# Substitutions in a nanobody against a bacterial auxin-binding protein

The starting design is a nanobody (VHH) modelled against a strand face and nearby loops of an auxin-binding protein from a Gammaproteobacteria bacterium. All structures and binding changes described here are computed predictions rather than observations. Numbering is sequential along each chain, with no antibody scheme.

Target sequence: MFLMNPAAGDAAETSDGSTPVDSEQGLFKVSYRSSLEPIVINEMHEWVLHVSTPDGQAVDDASISIAGGMPAHNHGLPTNPQVTENLGNGSYRVEGLRFHMRGDWEIVIDISAGEQADRVRIAIRL

Starting design: EVQLLESGGGLVQAGDSLRLSCAASGRTLSNYNMGWFRQAPGKEREFVAAINWAGVSTYYADSVKGRFTISRDNAKNTVYLQMNSLKPEDTAIYYCAALDIWGRYGGEDPSDYEYWGQGTQVTVSS

In CDR2, Trp53 lies across the target's Ser31 to Arg33 and Val48 to His50, while Asn52, Ala54 and Ser57 gather around that histidine. In CDR3, Ile101 and Trp102 pack against the target's Val48, Arg104 pairs with its Glu85, and Tyr105 meets its Leu87 and Asn89. From CDR1, Asn31 hydrogen-bonds to the target's Arg33.

## 1. W102F/G106E

With W102F/G106E, the modelled interaction gets weaker. Phe102 keeps most of the tryptophan's packing, including the target's Trp47 and Val48. Glu106 finds no lasting partner, and Tyr105 loses its backbone hydrogen bond to the target's Asn89. Replacing the flexible glycine may disturb the loop, but either substitution could be responsible.

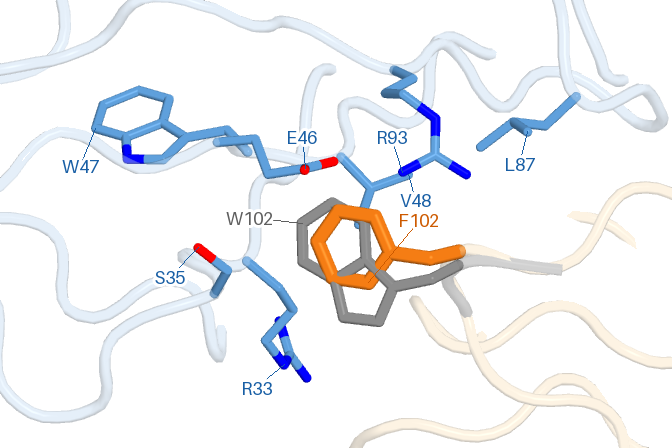
W102F near the target's Glu46, Trp47, Val48 and Arg93, with the old side chain gray, the new one orange and target residues blue. Dashes in these pictures mark polar contacts in a single prediction; the text goes by what most predictions agree on, which may be fewer bonds.

## 2. I101L

I101L is predicted to be advantageous and enters the working design. Leucine packs against the target's Arg33 and Val48 just as isoleucine does, so the contacts alone do not explain the gain. Branching farther from the backbone may give a better fit.

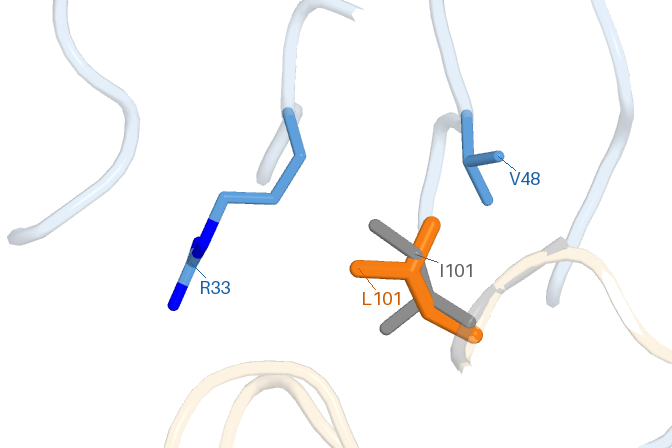
I101L beside the target's Arg33 and Val48.

## 3. S57H

The calculation strongly disfavors S57H. Ser57 hydrogen-bonds to the target's His50 and to the backbone of its Gly56 and Ala58. With histidine, the nanobody adopts a different pose, and His57 bonds to the backbone of the target's Glu37 instead. The ring probably cannot fit where the hydroxyl sits.

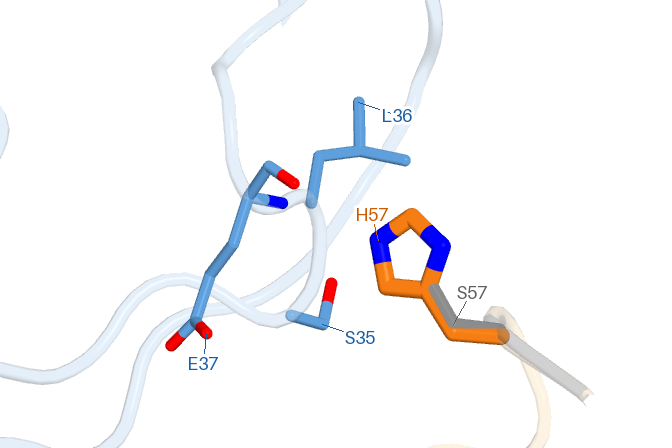
S57H near the target's Ser35, Leu36 and Glu37, with the old binder laid onto the new pose.

## 4. W53T/R104W

W53T/R104W is predicted to be severely damaging, and no reliable pose emerges. Threonine is too small to cover the target strands as Trp53 does, and tryptophan cannot replace the salt bridge from Arg104 to the target's Glu85. Losing the broad Trp53 contact is a plausible cause, though it is not isolated.

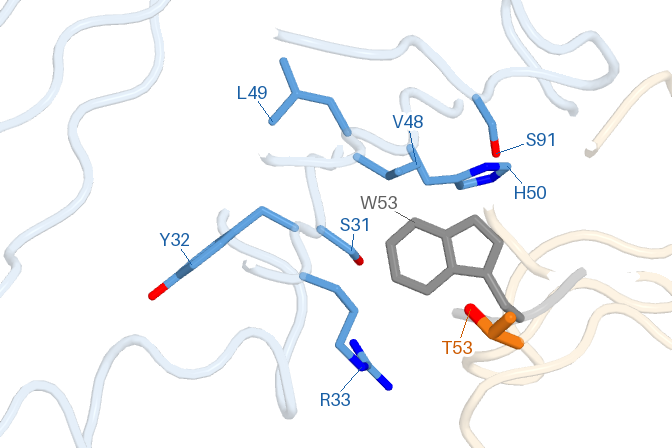
W53T, laid onto the earlier pose, near the target's Ser31 to Arg33 and Val48 to His50.

## 5. G103V/G106I

Under G103V/G106I, the modelled interaction becomes much weaker, with no dependable placement. In the working design, Gly103 grazes the target's Leu87 and the Gly106 backbone bonds to its Asn89. Two β-branched residues may restrict the shapes CDR3 can take.

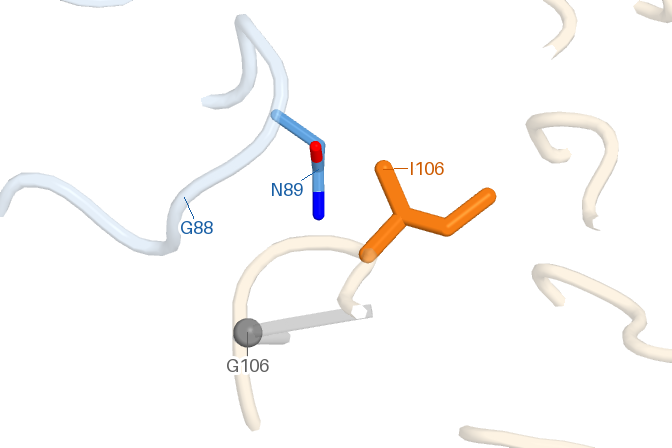
G106I, laid onto the earlier pose, by the target's Gly88 and Asn89.

## 6. N52H/S57I/G103Y

N52H/S57I/G103Y is disfavored by the calculation. His52 and Ile57 both pack on the target's His50, but the hydrogen bonds to it disappear, as do those from position 57 to the target backbone. His52 gains one to the backbone of the target's Asn89, while Tyr103 hardly engages. Packing seems a poor substitute for the lost polar contacts.

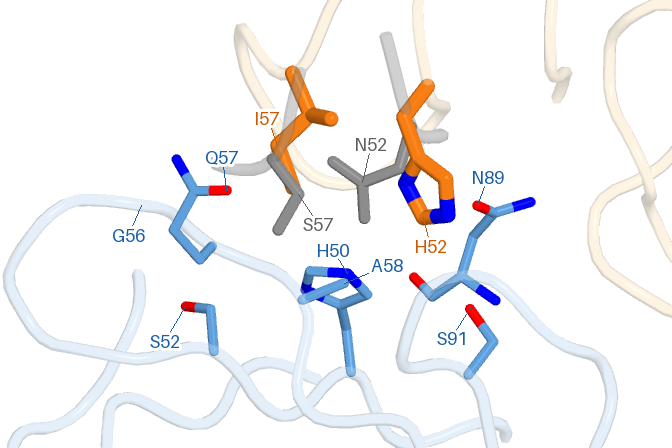
S57I and N52H around the target's His50, Gly56, Ala58 and Asn89.

## 7. V56H/S57E/W102M

Predicted binding falls sharply with V56H/S57E/W102M, and the complex cannot be placed with confidence. The substitutions replace the valine resting on the target's Pro20, the serine bonded to its His50 and the ring against its Trp47. Glutamate may be too long for position 57, but the effects cannot be separated.

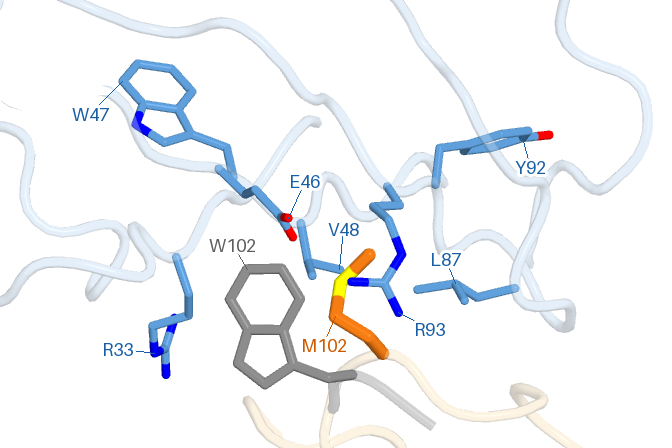
W102M, laid onto the earlier pose, near the target's Glu46, Trp47, Val48 and Arg93.

## 8. L101R/Y105W

L101R/Y105W makes the modelled interaction far weaker and leaves the pose unresolved. Leu101 packs on the target's Arg33 and Val48, so arginine would bring like charges together. Tryptophan adds bulk where Tyr105 meets the target's Leu87 and Asn89. Either could be costly.

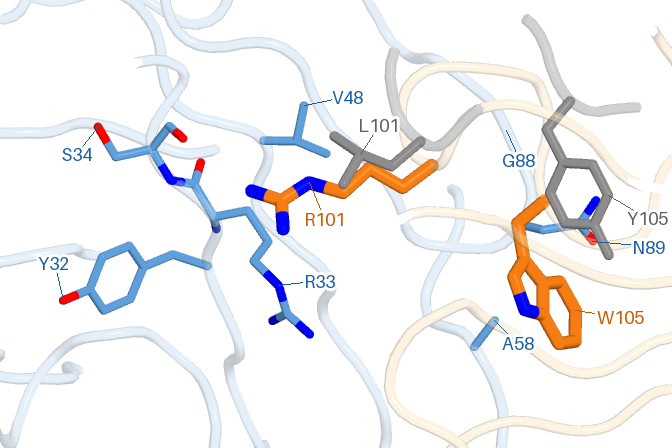
Y105W and L101R, laid onto the earlier pose, with the target's Arg33, Val48 and Asn89.

## 9. S30K

With S30K, the modelled interaction gets stronger, and the substitution joins the working design. Ser30 offers only a backbone hydrogen bond to the target's Arg33, whereas lysine reaches the loop residue Glu37 on the target and forms a salt bridge. That charge pair is the likely source of the gain.

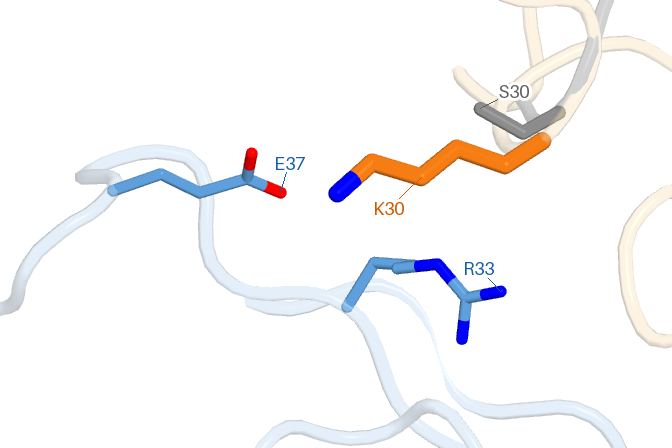
S30K with the target's Arg33 and Glu37.

## 10. N52D/R104Y/Y105L

N52D/R104Y/Y105L is heavily disfavored by the calculation, which finds no convincing pose. Aspartate removes the hydrogen-donating amide of Asn52 beside the target's His50. Tyrosine gives up the salt bridge to the target's Glu85, and leucine replaces the ring on its Asn89. No single cause can be assigned.

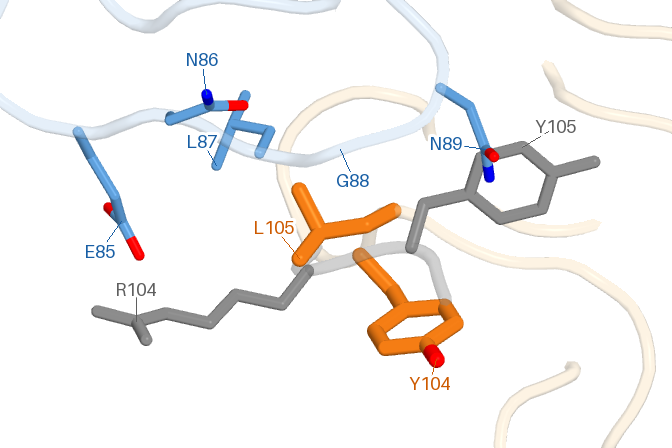
Y105L and R104Y along the target's Glu85 to Asn89.

## 11. S57R

S57R is predicted to be very damaging, with no trustworthy pose. Arginine can donate hydrogen bonds, but its long chain is probably unable to reproduce the serine's close contacts with the target's His50, Gly56 and Ala58.

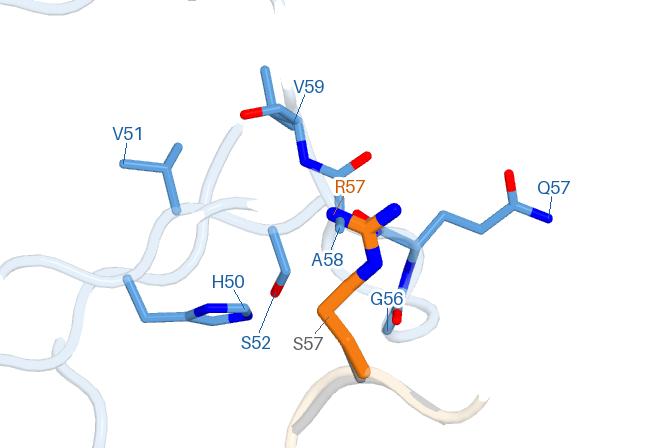
S57R, laid onto the earlier pose, among the target's His50, Ser52, Gly56 and Ala58.

## 12. A54T/S57Q

For A54T/S57Q, the modelled interaction is much weaker and the placement uncertain. Ala54 packs on the target's His50 and Ser57 bonds to it. Both replacements are larger, which suggests crowding around that histidine, even though glutamine is polar and neutral.

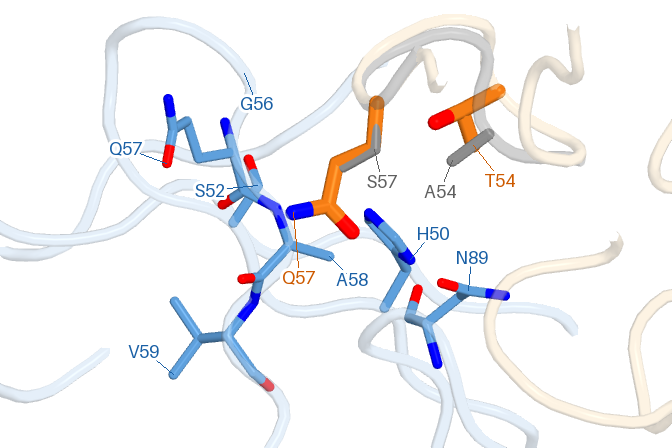
S57Q and A54T, laid onto the earlier pose, near the target's His50, Gly56 and Ala58.

## 13. S57T/W102T

The calculation favors S57T/W102T, and both substitutions are carried forward. Threonine keeps a hydroxyl at position 57 and the bonds to the target's His50 and Gly56, though contact with its Ala58 goes. Thr102 gives up the tryptophan's broad packing, leaving a backbone hydrogen bond to the target's Arg93. The contacts do not explain the gain, but that large ring is evidently dispensable in the model.

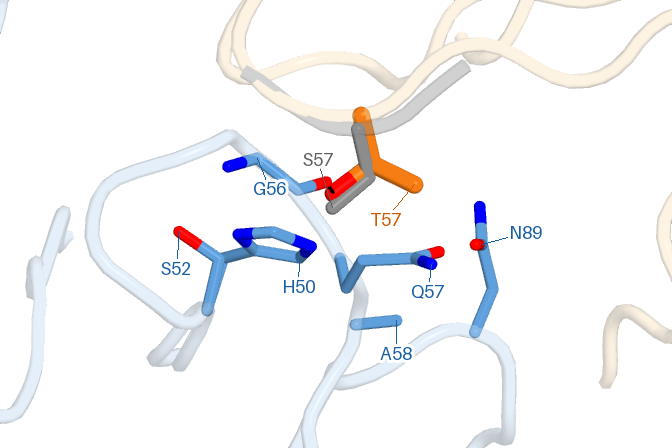
S57T beside the target's His50, Gly56 and Ala58.

## 14. T57W

Predicted binding drops steeply with T57W, and no reliable pose remains. The indole removes the hydroxyl that bonds to the target's His50 and Gly56, and is probably far too large for the space between them.

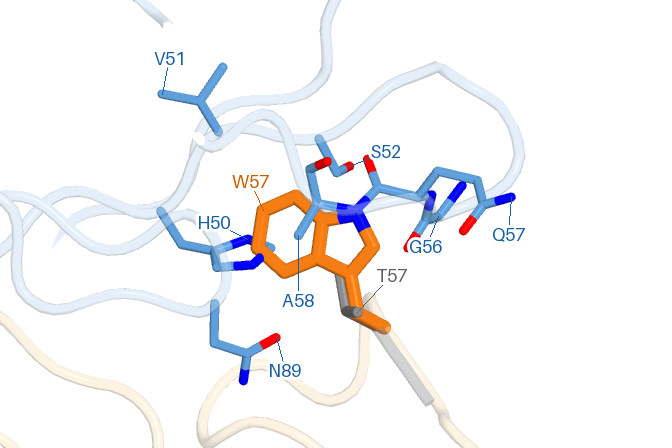
T57W, laid onto the earlier pose, among the target's His50, Ser52, Gly56 and Ala58.

## 15. K30S/T102W/Y105F

K30S/T102W/Y105F is strongly disfavored by the calculation. Ser30 loses the salt bridge to the target's Glu37, reversing an earlier gain. Trp102 recovers its packing around the target's Trp47, and Phe105 keeps the tyrosine's contacts. Elsewhere, Trp53 stops packing on the target's Leu49, and Arg104 on its Glu85. The restored aromatic surface does not compensate for whatever is lost.

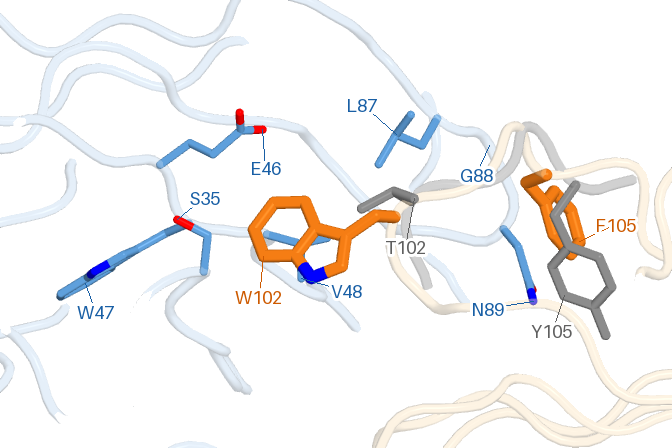
T102W and Y105F with the target's Trp47, Val48, Leu87 and Asn89.

## 16. Y59N

Y59N weakens the modelled interaction. In the working design, Tyr59 both packs on the target's Asn89 and hydrogen-bonds to it. Asparagine only brushes that residue, so polarity without the tyrosine's reach appears insufficient.

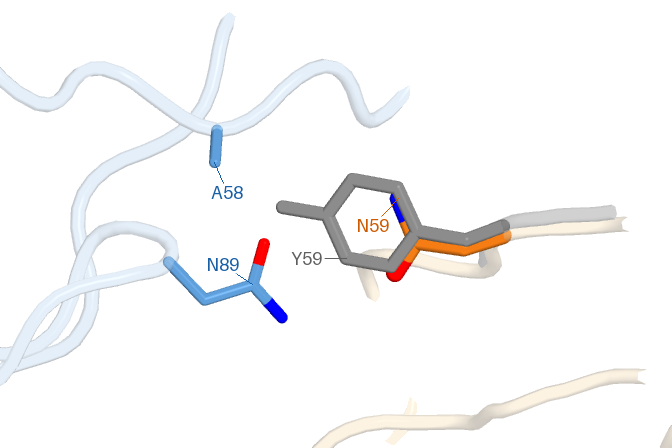
Y59N near the target's Ala58 and Asn89.

## 17. T57H

T57H is predicted to be highly damaging, and the pose is left undetermined. The threonine hydroxyl that bonds to the target's His50 and Gly56 is gone. As in design 3, an imidazole seems too bulky to take its place.

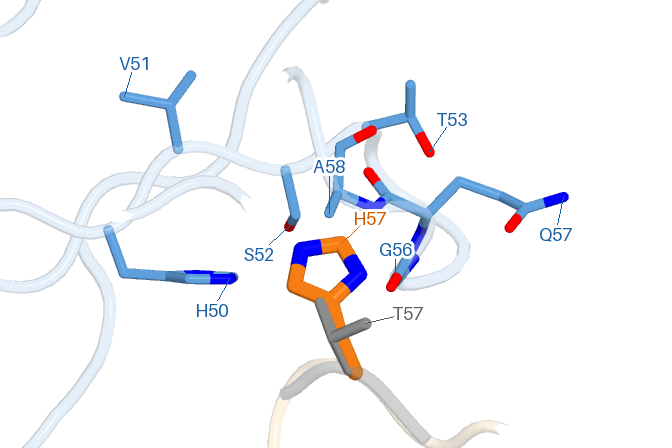
T57H, laid onto the earlier pose, by the target's His50, Ser52, Gly56 and Ala58.

## 18. G103S/R104K/Y105K

With G103S/R104K/Y105K, the modelled interaction gets stronger, and all three substitutions are kept. Lys104 packs on the target's Leu87, giving up the salt bridge to its Glu85. Ser103 and Lys105 make only glancing contact, and the backbone bonds from positions 105 and 102 to the target's Leu87 and Arg93 go. In return, Gly106 bonds to the target's Asn89 and Asn31 packs on its Arg33. CDR3 may settle differently, but this exchange does not clearly explain the gain.

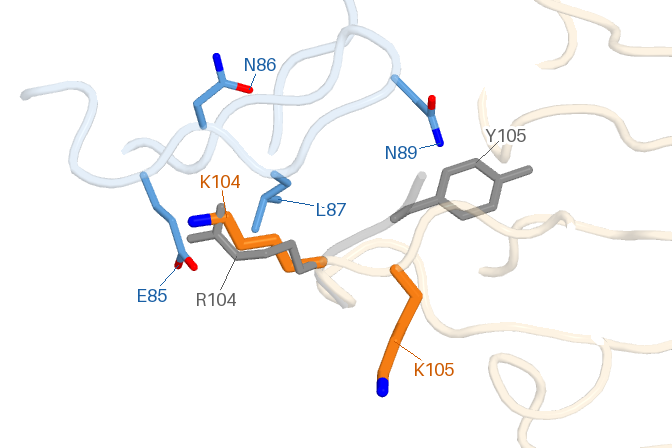
R104K and Y105K along the target's Glu85, Asn86, Leu87 and Asn89.

## The resulting design

Design 18 is the best overall, with a confidently modelled interface and much stronger predicted binding than the start. It carries S30K/S57T/I101L/W102T/G103S/R104K/Y105K.

Final sequence: EVQLLESGGGLVQAGDSLRLSCAASGRTLKNYNMGWFRQAPGKEREFVAAINWAGVTTYYADSVKGRFTISRDNAKNTVYLQMNSLKPEDTAIYYCAALDLTSKKGGEDPSDYEYWGQGTQVTVSS

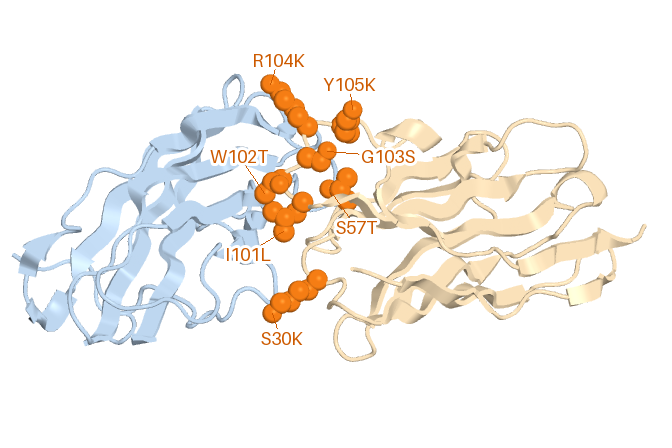
The final complex, with the target pale blue, the binder pale orange and side chains that differ from the start as orange spheres.

## What this target wants

The predictions favor a compact, polar CDR2 around the target's His50. Position 57 gives the clearest lesson: it suits serine or threonine, while histidine, arginine and tryptophan are each very damaging to predicted binding. Trp53 spans the target strands with Asn52 and Ala54 beside it, and all three are worth keeping, although they are changed only in combinations.

Around this core, the predictions favor lysine at 30 to pair with the target's Glu37, leucine at 101 against its Arg33 and Val48, and tyrosine at 59 to reach its Asn89.

The rest of CDR3 is less certain because its substitutions come in groups. The favored loop has small polar residues at 102 and 103, lysines at 104 and 105, and glycine at 106, and it needs neither the original aromatic rings nor the salt bridge to the target's Glu85. The calculations argue against bulk at 57 above all and, more tentatively, against large or branched residues at 103 and 106, aromatics at 104 and a positive charge at 101.